# Side-chain swaps in an antibody Fv directed at a Pseudomonas DUF7673 protein

The starting design is an antibody Fv modelled against a largely helical patch on a DUF7673 family protein from an unclassified Pseudomonas. All structures are computed, so every effect on binding is a prediction, not a measurement. Numbering runs sequentially along each chain.

Target: MIPYEAKPTPVHKTIVGEKIIAAIRILIRAATTGESDAEPVAAFLLAWHDPIVYGGFSIQDLWGMEESARNAAAILFAWISDNRATPQDLELELVFEAIGARWAN

Starting design: VH: DVQLKQSGPGLVQPSQSLSITCTVSGFSLTDAGVHWVRQSPGKGLEWLGVIFGNGKTAYNAAFISRLTISKDNSKSQVFFKMNSLQANDTGIYYCGRLFDHEGLDYWGQGTSVTVSS VL: DIQMTQTTSSLSASLGDRVTISCRASQDVEELINWYQQKPDGTVKLLIYYVSRLASGVPSRFSGSGSGTDYSLTISNLEQEDIATYFCQQHFFAPSTFGGGTKLEIK

This is the structural model for those sequences.
Amino acid sequence: MIPYEAKPTPVHKTIVGEKIIAAIRILIRAATTGESDAEPVAAFLLAWHDPIVYGGFSIQDLWGMEESARNAAAILFAWISDNRATPQDLELELVFEAIGARWAN
Amino acid sequence: DVQLKQSGPGLVQPSQSLSITCTVSGFSLTDAGVHWVRQSPGKGLEWLGVIFGNGKTAYNAAFISRLTISKDNSKSQVFFKMNSLQANDTGIYYCGRLFDHEGLDYWGQGTSVTVSS
Amino acid sequence: DIQMTQTTSSLSASLGDRVTISCRASQDVEELINWYQQKPDGTVKLLIYYVSRLASGVPSRFSGSGSGTDYSLTISNLEQEDIATYFCQQHFFAPSTFGGGTKLEIK
């Protein structure tokens, strides 16, 4: 279980390749623009961001994603398995908390 | 009516600490984040930090060592405290609401802060 | 930190004119761009969020556009009340950052 970070940690920069950046951006757009697969995409992203607050992700919910989002999720998941980094480490905590606030309501 | 009313500081501190209370009405602090932004002649508008509806905080790295944002949901109050003020911290400090992925849709009236020698 | 550049710091125009204020981000911010109006008395109002969405109560003569790193605010049919300073903001990366502002005056 990954503990919740109390403050942002700006000292460590995570280097992210173009493919991974593109995948993250596709998923953020899907979760924020309200398309039919926004809910399972948001769940995927929030489980990465803060599973203690937002819960985990059911793997079968990948089947509720449109192909572009599903492919991006697969790419990002593989990267996460090799890189212990959170959205906060990528300076994305503002947009991820906004996604969380939408789904908490 | 959504409103954010800023009170404070009126404080002349031996330690040069700034405390501002942002009292909100027309919405619940559990439903929206309250962001803090300052405006100074030298640096324009600067985002300082946020306390989210769920109570988590995020800070601008330039201020994280001396800034604390907290709130009391039951009193509809958000508290801003910044320590070790210097002359370049002179400016106008605002609280603002962020709701539902919109921008800062409602702002407090601003608190004018002058740090003199 | 993301640099938000408004190259025009001051702009003078006549009543009824159409003006366009530019804003450039130092990298792609996924269109999480907001625009604010600050009146001379210091009050701040959200005009546009997410590039082109009008905030509640904002007149339709305000519009926003752009993509990637280049964004703009357009004010059509300029009115006396539009005397203000206009700021863009990106809210994708922490810290959120603002442009330097464009002061609009009516001549």

Heavy-chain Trp47 and Phe52 rest against target Leu94, while heavy-chain Asn54 and Lys56 engage target Glu97. Light-chain Asp28 and Glu30 pair with target Arg25, and light-chain Leu32, Phe92 and Phe93 together cover target Ile28, Leu92 and Val95. This design is the first baseline.

## 1. Heavy-chain K56E and light-chain F93S

Heavy-chain Lys56 forms salt bridges with target Asp50 and Glu97, and light-chain Phe93 lies against target Leu92. The design is predicted to be a large regression from the baseline. No reliable pose emerges. Placing an acid beside two acids and removing a hydrophobic ring could each contribute.

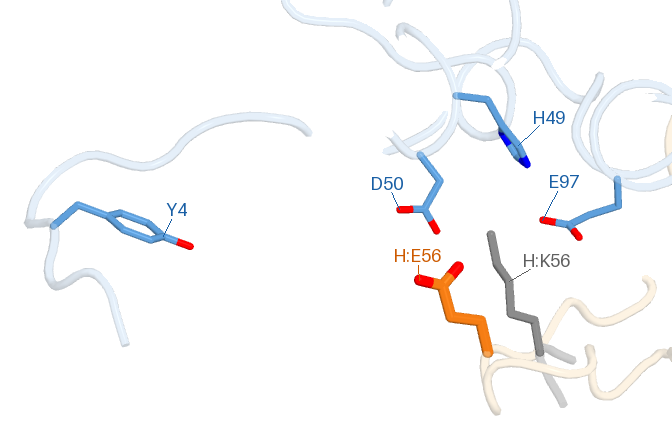
Heavy-chain K56E near target Asp50 and Glu97, with the old side chain gray, the new one orange and target residues blue. Here and below, any dashes link polar atoms that lie close in one sampled model; the text follows the consensus of the predictions, so the two can differ.

## 2. Heavy-chain N54H and E102L

Heavy-chain Asn54 hydrogen-bonds to target Tyr54 and Glu97, while heavy-chain Glu102 has no steady partner. Swapped into the baseline, the pair is predicted to boost binding, and both swaps are carried forward. Histidine keeps a hydrogen bond to target Glu97 and leans on target Val53, while leucine meets target Ala98. The added nonpolar contact may outweigh the loss of the heavy-chain Lys56 bridge to target Glu97.

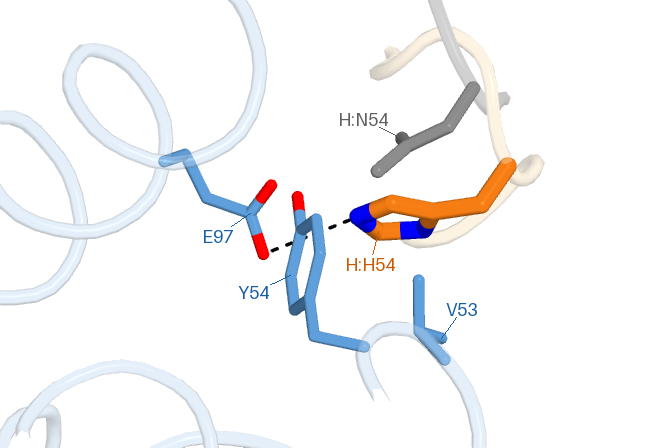
Heavy-chain N54H with target Val53, Tyr54 and Glu97.

## 3. Light-chain E31D and F93L

Light-chain Glu31 bridges to target Arg29, and light-chain Phe93 contacts target Leu92. The change is probably neutral for predicted binding, and the baseline stands. Aspartate retains the bridge, and leucine touches target Glu91 and Leu92. Preserving charge and hydrophobic character apparently suffices.

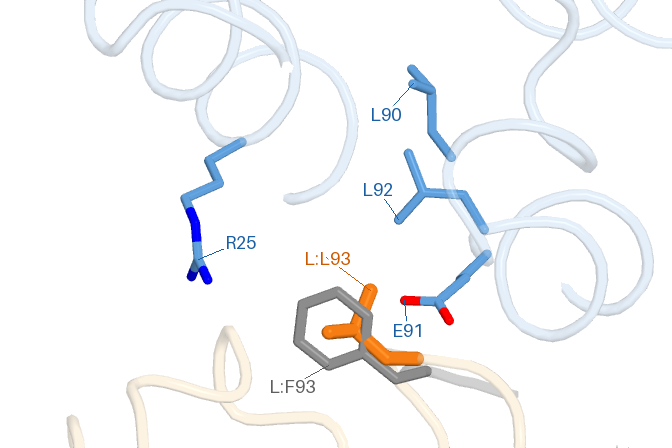
Light-chain F93L with target Glu91 and Leu92.

## 4. Heavy-chain F52N and light-chain P95R

Heavy-chain Phe52 lies against target Glu97, and light-chain Pro95 grazes target Leu94. For predicted binding, the swaps are very harmful. The model cannot place this design with confidence. Losing the ring may matter, as may replacing a loop-stiffening proline with a long, charged residue.

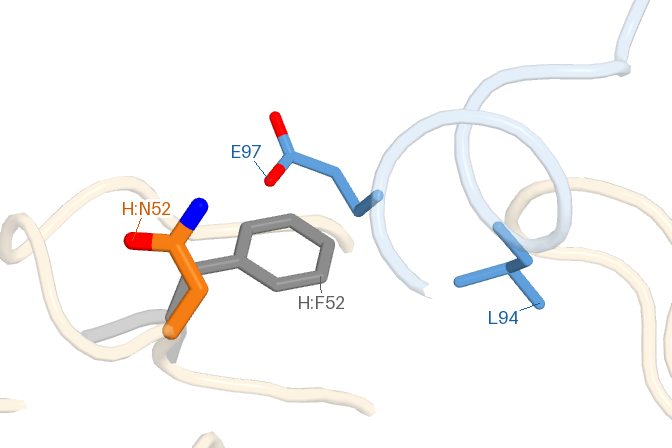
Heavy-chain F52N, laid onto the baseline pose, with target Leu94 and Glu97.

## 5. Heavy-chain F52L and light-chain F92L

Heavy-chain Phe52 contacts target Glu97, while light-chain Phe92 spans target Arg25, Ile28, Leu92 and Val95. With these swaps, computed affinity falls sharply. The heavy-chain leucine still meets target Glu97, but the light-chain leucine reaches only target Leu92 and Val95. Hydrophobicity alone seems insufficient at one or both sites, perhaps because a ring covers more surface.

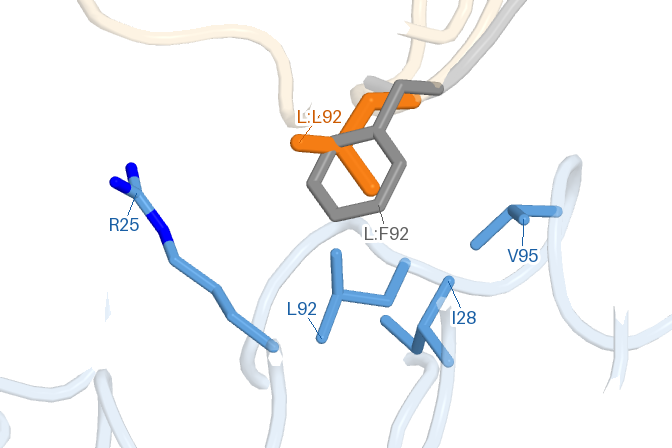
Light-chain F92L with target Arg25, Ile28, Leu92 and Val95.

## 6. Heavy-chain L102V and light-chain E30R

Heavy-chain Leu102 touches target Ala98, and light-chain Glu30 forms salt bridges with target Arg25 and Arg29. In the presence of both swaps, modelled binding appears greatly diminished. Valine keeps its contact, but the new arginine finds no steady partner. Exchanging two salt bridges for like-charge repulsion is the likelier cause.

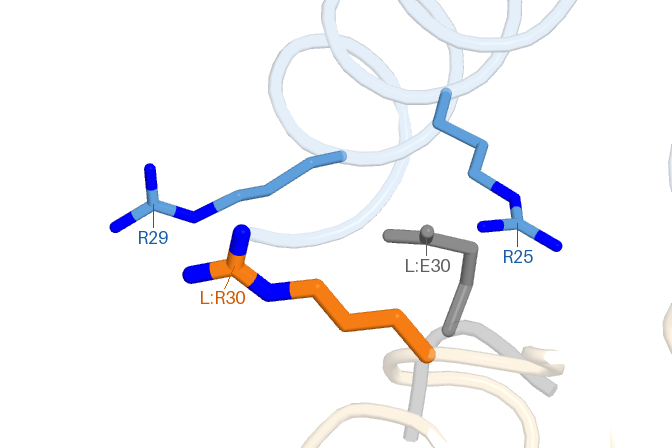
Light-chain E30R with target Arg25 and Arg29.

## 7. Heavy-chain F52N and light-chain A94T

Heavy-chain Phe52 rests on target Glu97, while light-chain Ala94 touches target Leu94 and shares a backbone hydrogen bond with target Glu91. The prediction is a large step down from the baseline. Threonine adds hydrogen bonds to target Glu93 and Leu94, and asparagine still contacts target Glu97, but heavy-chain His54 loses that glutamate. All three designs lacking heavy-chain Phe52 fare badly, suggesting that its ring supports this part of the interface.

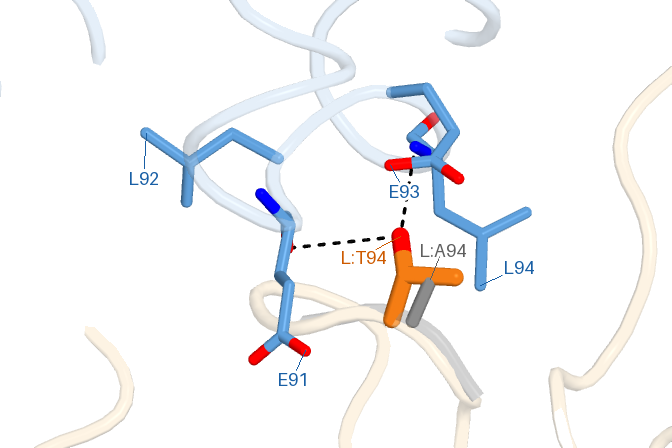
Light-chain A94T with target Glu91, Glu93 and Leu94.

## 8. Light-chain E31Y and H91L

Light-chain Glu31 pairs with target Arg29, and light-chain His91 sits against target Leu94. These swaps are not expected to alter binding, so neither is kept. Tyrosine lies along target Arg29, and leucine brushes target Leu94 and Val95. The ring's contact may compensate for the lost salt bridge.

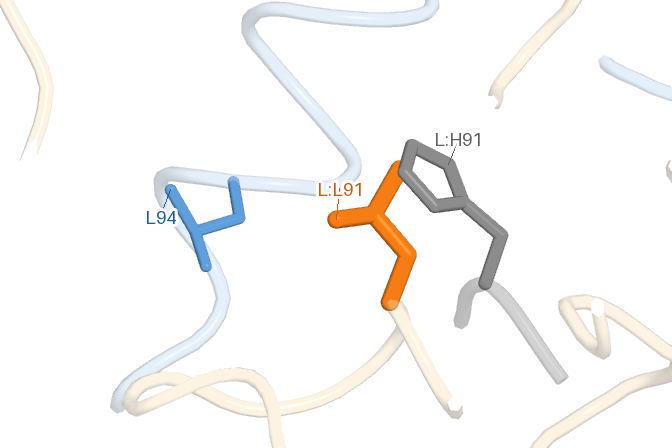
Light-chain H91L with target Leu94.

## 9. Light-chain Y50I and S96N

Light-chain Tyr50 contacts target Thr32 and Thr33, hydrogen-bonding to the former, while light-chain Ser96 skims target Leu94. The model suggests a neutral change, leaving the baseline in place. Isoleucine retains only target Thr33, and asparagine remains marginal. Heavy-chain Leu102 now reaches target Thr32, possibly offsetting the loss.

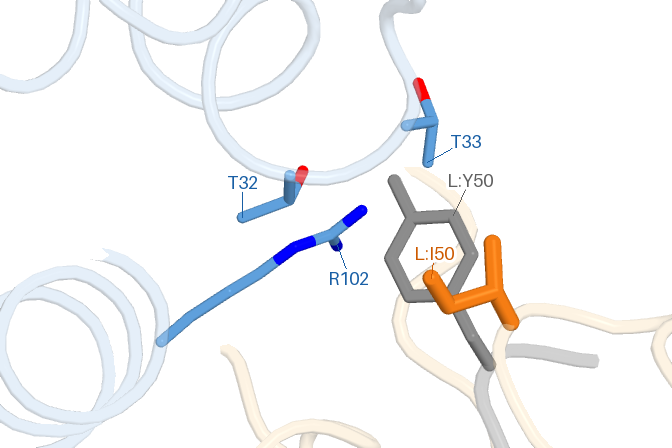
Light-chain Y50I with target Thr32, Thr33 and Arg102.

## 10. Light-chain F93M and A94P

Light-chain Phe93 covers target Leu92, and light-chain Ala94 bonds backbone to backbone with target Glu91. For predicted binding, the pair is harmful. Methionine contacts target Glu91 instead of Leu92. Proline touches target Glu91, Glu93 and Leu94, but the backbone bond disappears. Proline has no amide hydrogen to donate, which plausibly explains part of the decline.

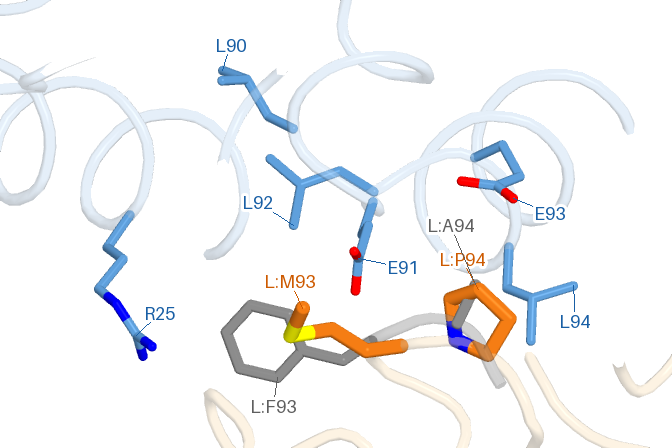
Light-chain A94P and F93M with target Glu91, Leu92, Glu93 and Leu94.

## 11. Heavy-chain H54V and D100Q

Heavy-chain His54 touches target Val53 and hydrogen-bonds to target Glu97, while heavy-chain Asp100 just reaches target Arg102. With these swaps, affinity is expected to decrease. Valine contacts target Val53 and Tyr54 but cannot supply the hydrogen bond, and glutamine stays peripheral, without a charge to attract the arginine. Either loss could matter, even though heavy-chain Lys56 regains target Glu97.

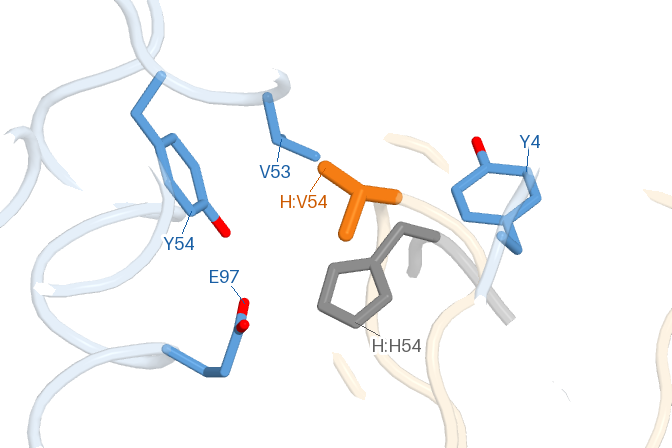
Heavy-chain H54V with target Val53, Tyr54 and Glu97.

## 12. Light-chain Y50D and A94I

Light-chain Tyr50 lies over target Thr32 and Thr33, and light-chain Ala94 contacts target Glu91 and Leu94. Modelled binding appears diminished. Aspartate abandons both threonines and only grazes target Arg102. Isoleucine keeps the backbone bond and adds contact with target Glu91 and Glu93. Uncovering the threonines, or pressing a bulky nonpolar group against acids, may be responsible.

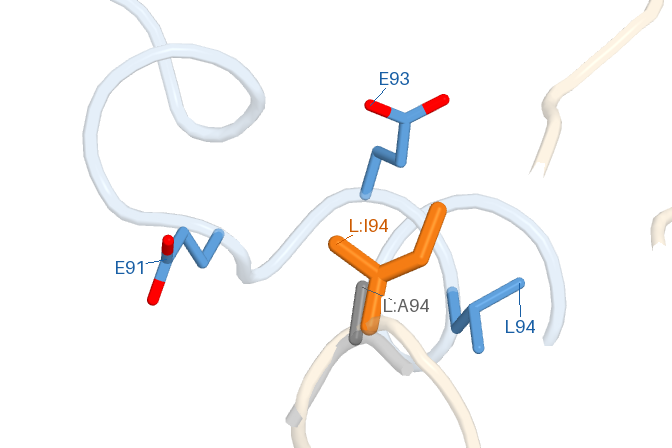
Light-chain A94I with target Glu91, Glu93 and Leu94.

## 13. Heavy-chain H35F and light-chain D28G

Heavy-chain His35 has no steady target contact, while light-chain Asp28 holds target Arg25 through a salt bridge and a backbone hydrogen bond. The prediction is no change from the baseline, which stays. Phenylalanine reaches target Leu94, and glycine keeps only the backbone bond. The bridge is either dispensable or balanced by the new contact.

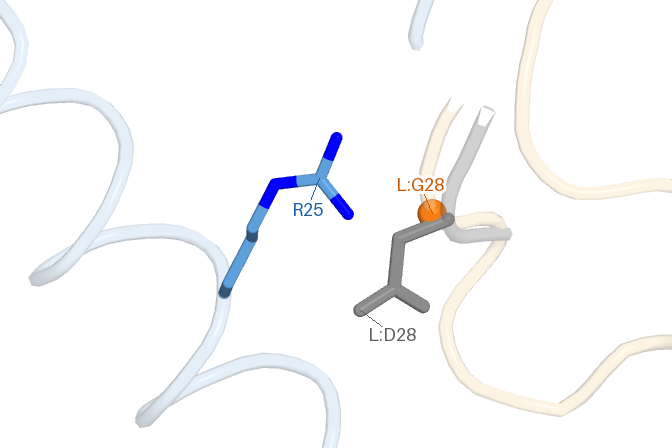
Light-chain D28G with target Arg25.

## 14. Light-chain L32F and H91L

Light-chain Leu32 touches target Val95, and light-chain His91 touches target Leu94. The pair is predicted to strengthen binding and joins the baseline. Phenylalanine spans target Ile28, Thr32 and Val95, while leucine lightly meets target Leu94, Val95 and Ala98. Because H91L also appears in neutral design 8, the ring's wider coverage is the likelier explanation, though it is never tested alone.

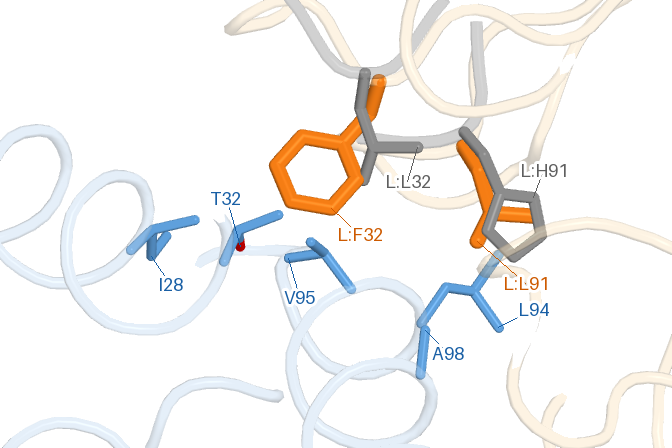
Light-chain L32F and H91L with target Ile28, Thr32, Leu94, Val95 and Ala98.

## 15. Heavy-chain L98E and light-chain A94S

Heavy-chain Leu98 contacts target Ala98, while light-chain Ala94 touches target Leu94 and the backbone of target Glu91. The model indicates a probably better binder, and both swaps are carried forward. Serine preserves the backbone bond and adds a hydrogen bond to target Glu93, and heavy-chain Leu102 gains target Leu94. These additions may help, but the glutamate only skims target Ala101, so its contacts explain little.

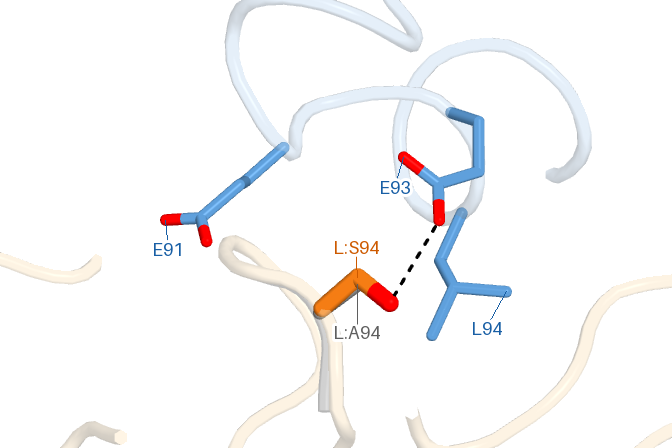
Light-chain A94S with target Glu91, Glu93 and Leu94.

## 16. Heavy-chain E98T and light-chain S96N

Heavy-chain Glu98 and light-chain Ser96 make slight contact with target Ala101 and Leu94, respectively. For predicted binding, the swaps are detrimental. Threonine has no steady partner, and asparagine still brushes target Leu94. S96N is tolerated in design 9, which hints that the glutamate matters, although the contacts do not show why.

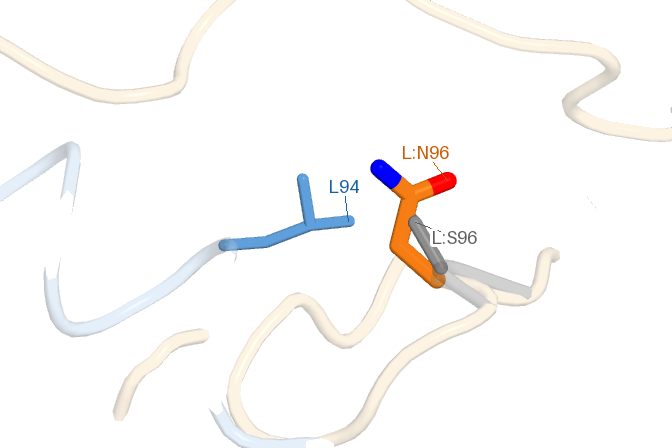
Light-chain S96N with target Leu94, showing the old binder laid onto the new pose.

## 17. Heavy-chain K56R and light-chain S94A

Heavy-chain Lys56 bridges to target Asp50, and light-chain Ser94 hydrogen-bonds to target Glu91 and Glu93. Computed affinity stays about level, and the baseline is retained. Arginine keeps the bridge and adds contact with target Val53, while alanine keeps the backbone bond but loses target Glu93. Either the serine hydroxyl contributes little or the arginine compensates.

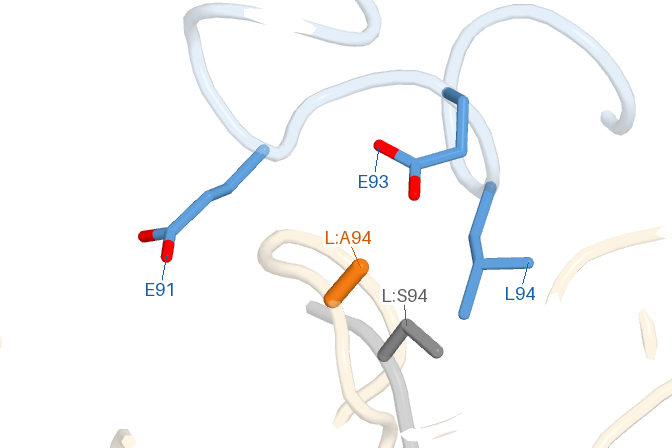
Light-chain S94A with target Glu91, Glu93 and Leu94.

## The best design and what the target favors

Design 15 is the best overall, with a confidently modelled interface and far better predicted binding than the start. It carries heavy-chain N54H, L98E and E102L, and light-chain L32F, H91L and A94S.

Final design: VH: DVQLKQSGPGLVQPSQSLSITCTVSGFSLTDAGVHWVRQSPGKGLEWLGVIFGHGKTAYNAAFISRLTISKDNSKSQVFFKMNSLQANDTGIYYCGREFDHLGLDYWGQGTSVTVSS VL: DIQMTQTTSSLSASLGDRVTISCRASQDVEEFINWYQQKPDGTVKLLIYYVSRLASGVPSRFSGSGSGTDYSLTISNLEQEDIATYFCQQLFFSPSTFGGGTKLEIK

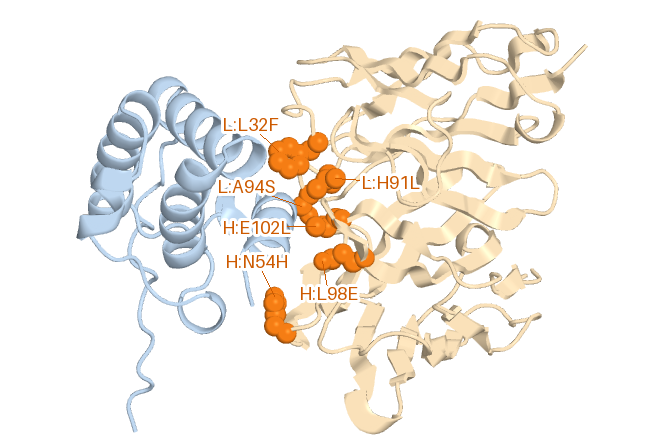
The final complex, with the target pale blue, the binder pale orange and side chains that differ from the start as orange spheres.

Because the swaps come in pairs, individual roles remain inferences. The predictions favor aromatic rings at light-chain 32 and 92, covering target Ile28 and Val95, and at heavy-chain 52, beside target Glu97. Nonpolar side chains suit light-chain 93, against target Leu92, and heavy-chain 102, which joins heavy-chain Trp47 on target Leu94.

Around this core, the predictions favor complementary polar groups: an acid at light-chain 30 for target Arg25 and Arg29, a base at heavy-chain 56 for target Asp50, and histidine at heavy-chain 54 for target Glu97. Light-chain 94 does best with serine or alanine, which keep the backbone bond to target Glu91. Glutamate seems preferable at heavy-chain 98, for unclear reasons, while light-chain 28 and 31 appear more permissive.

The predictions disfavor reversing the charge at light-chain 30 or heavy-chain 56, shrinking the rings at heavy-chain 52 or light-chain 92, and placing proline or a branched side chain at light-chain 94.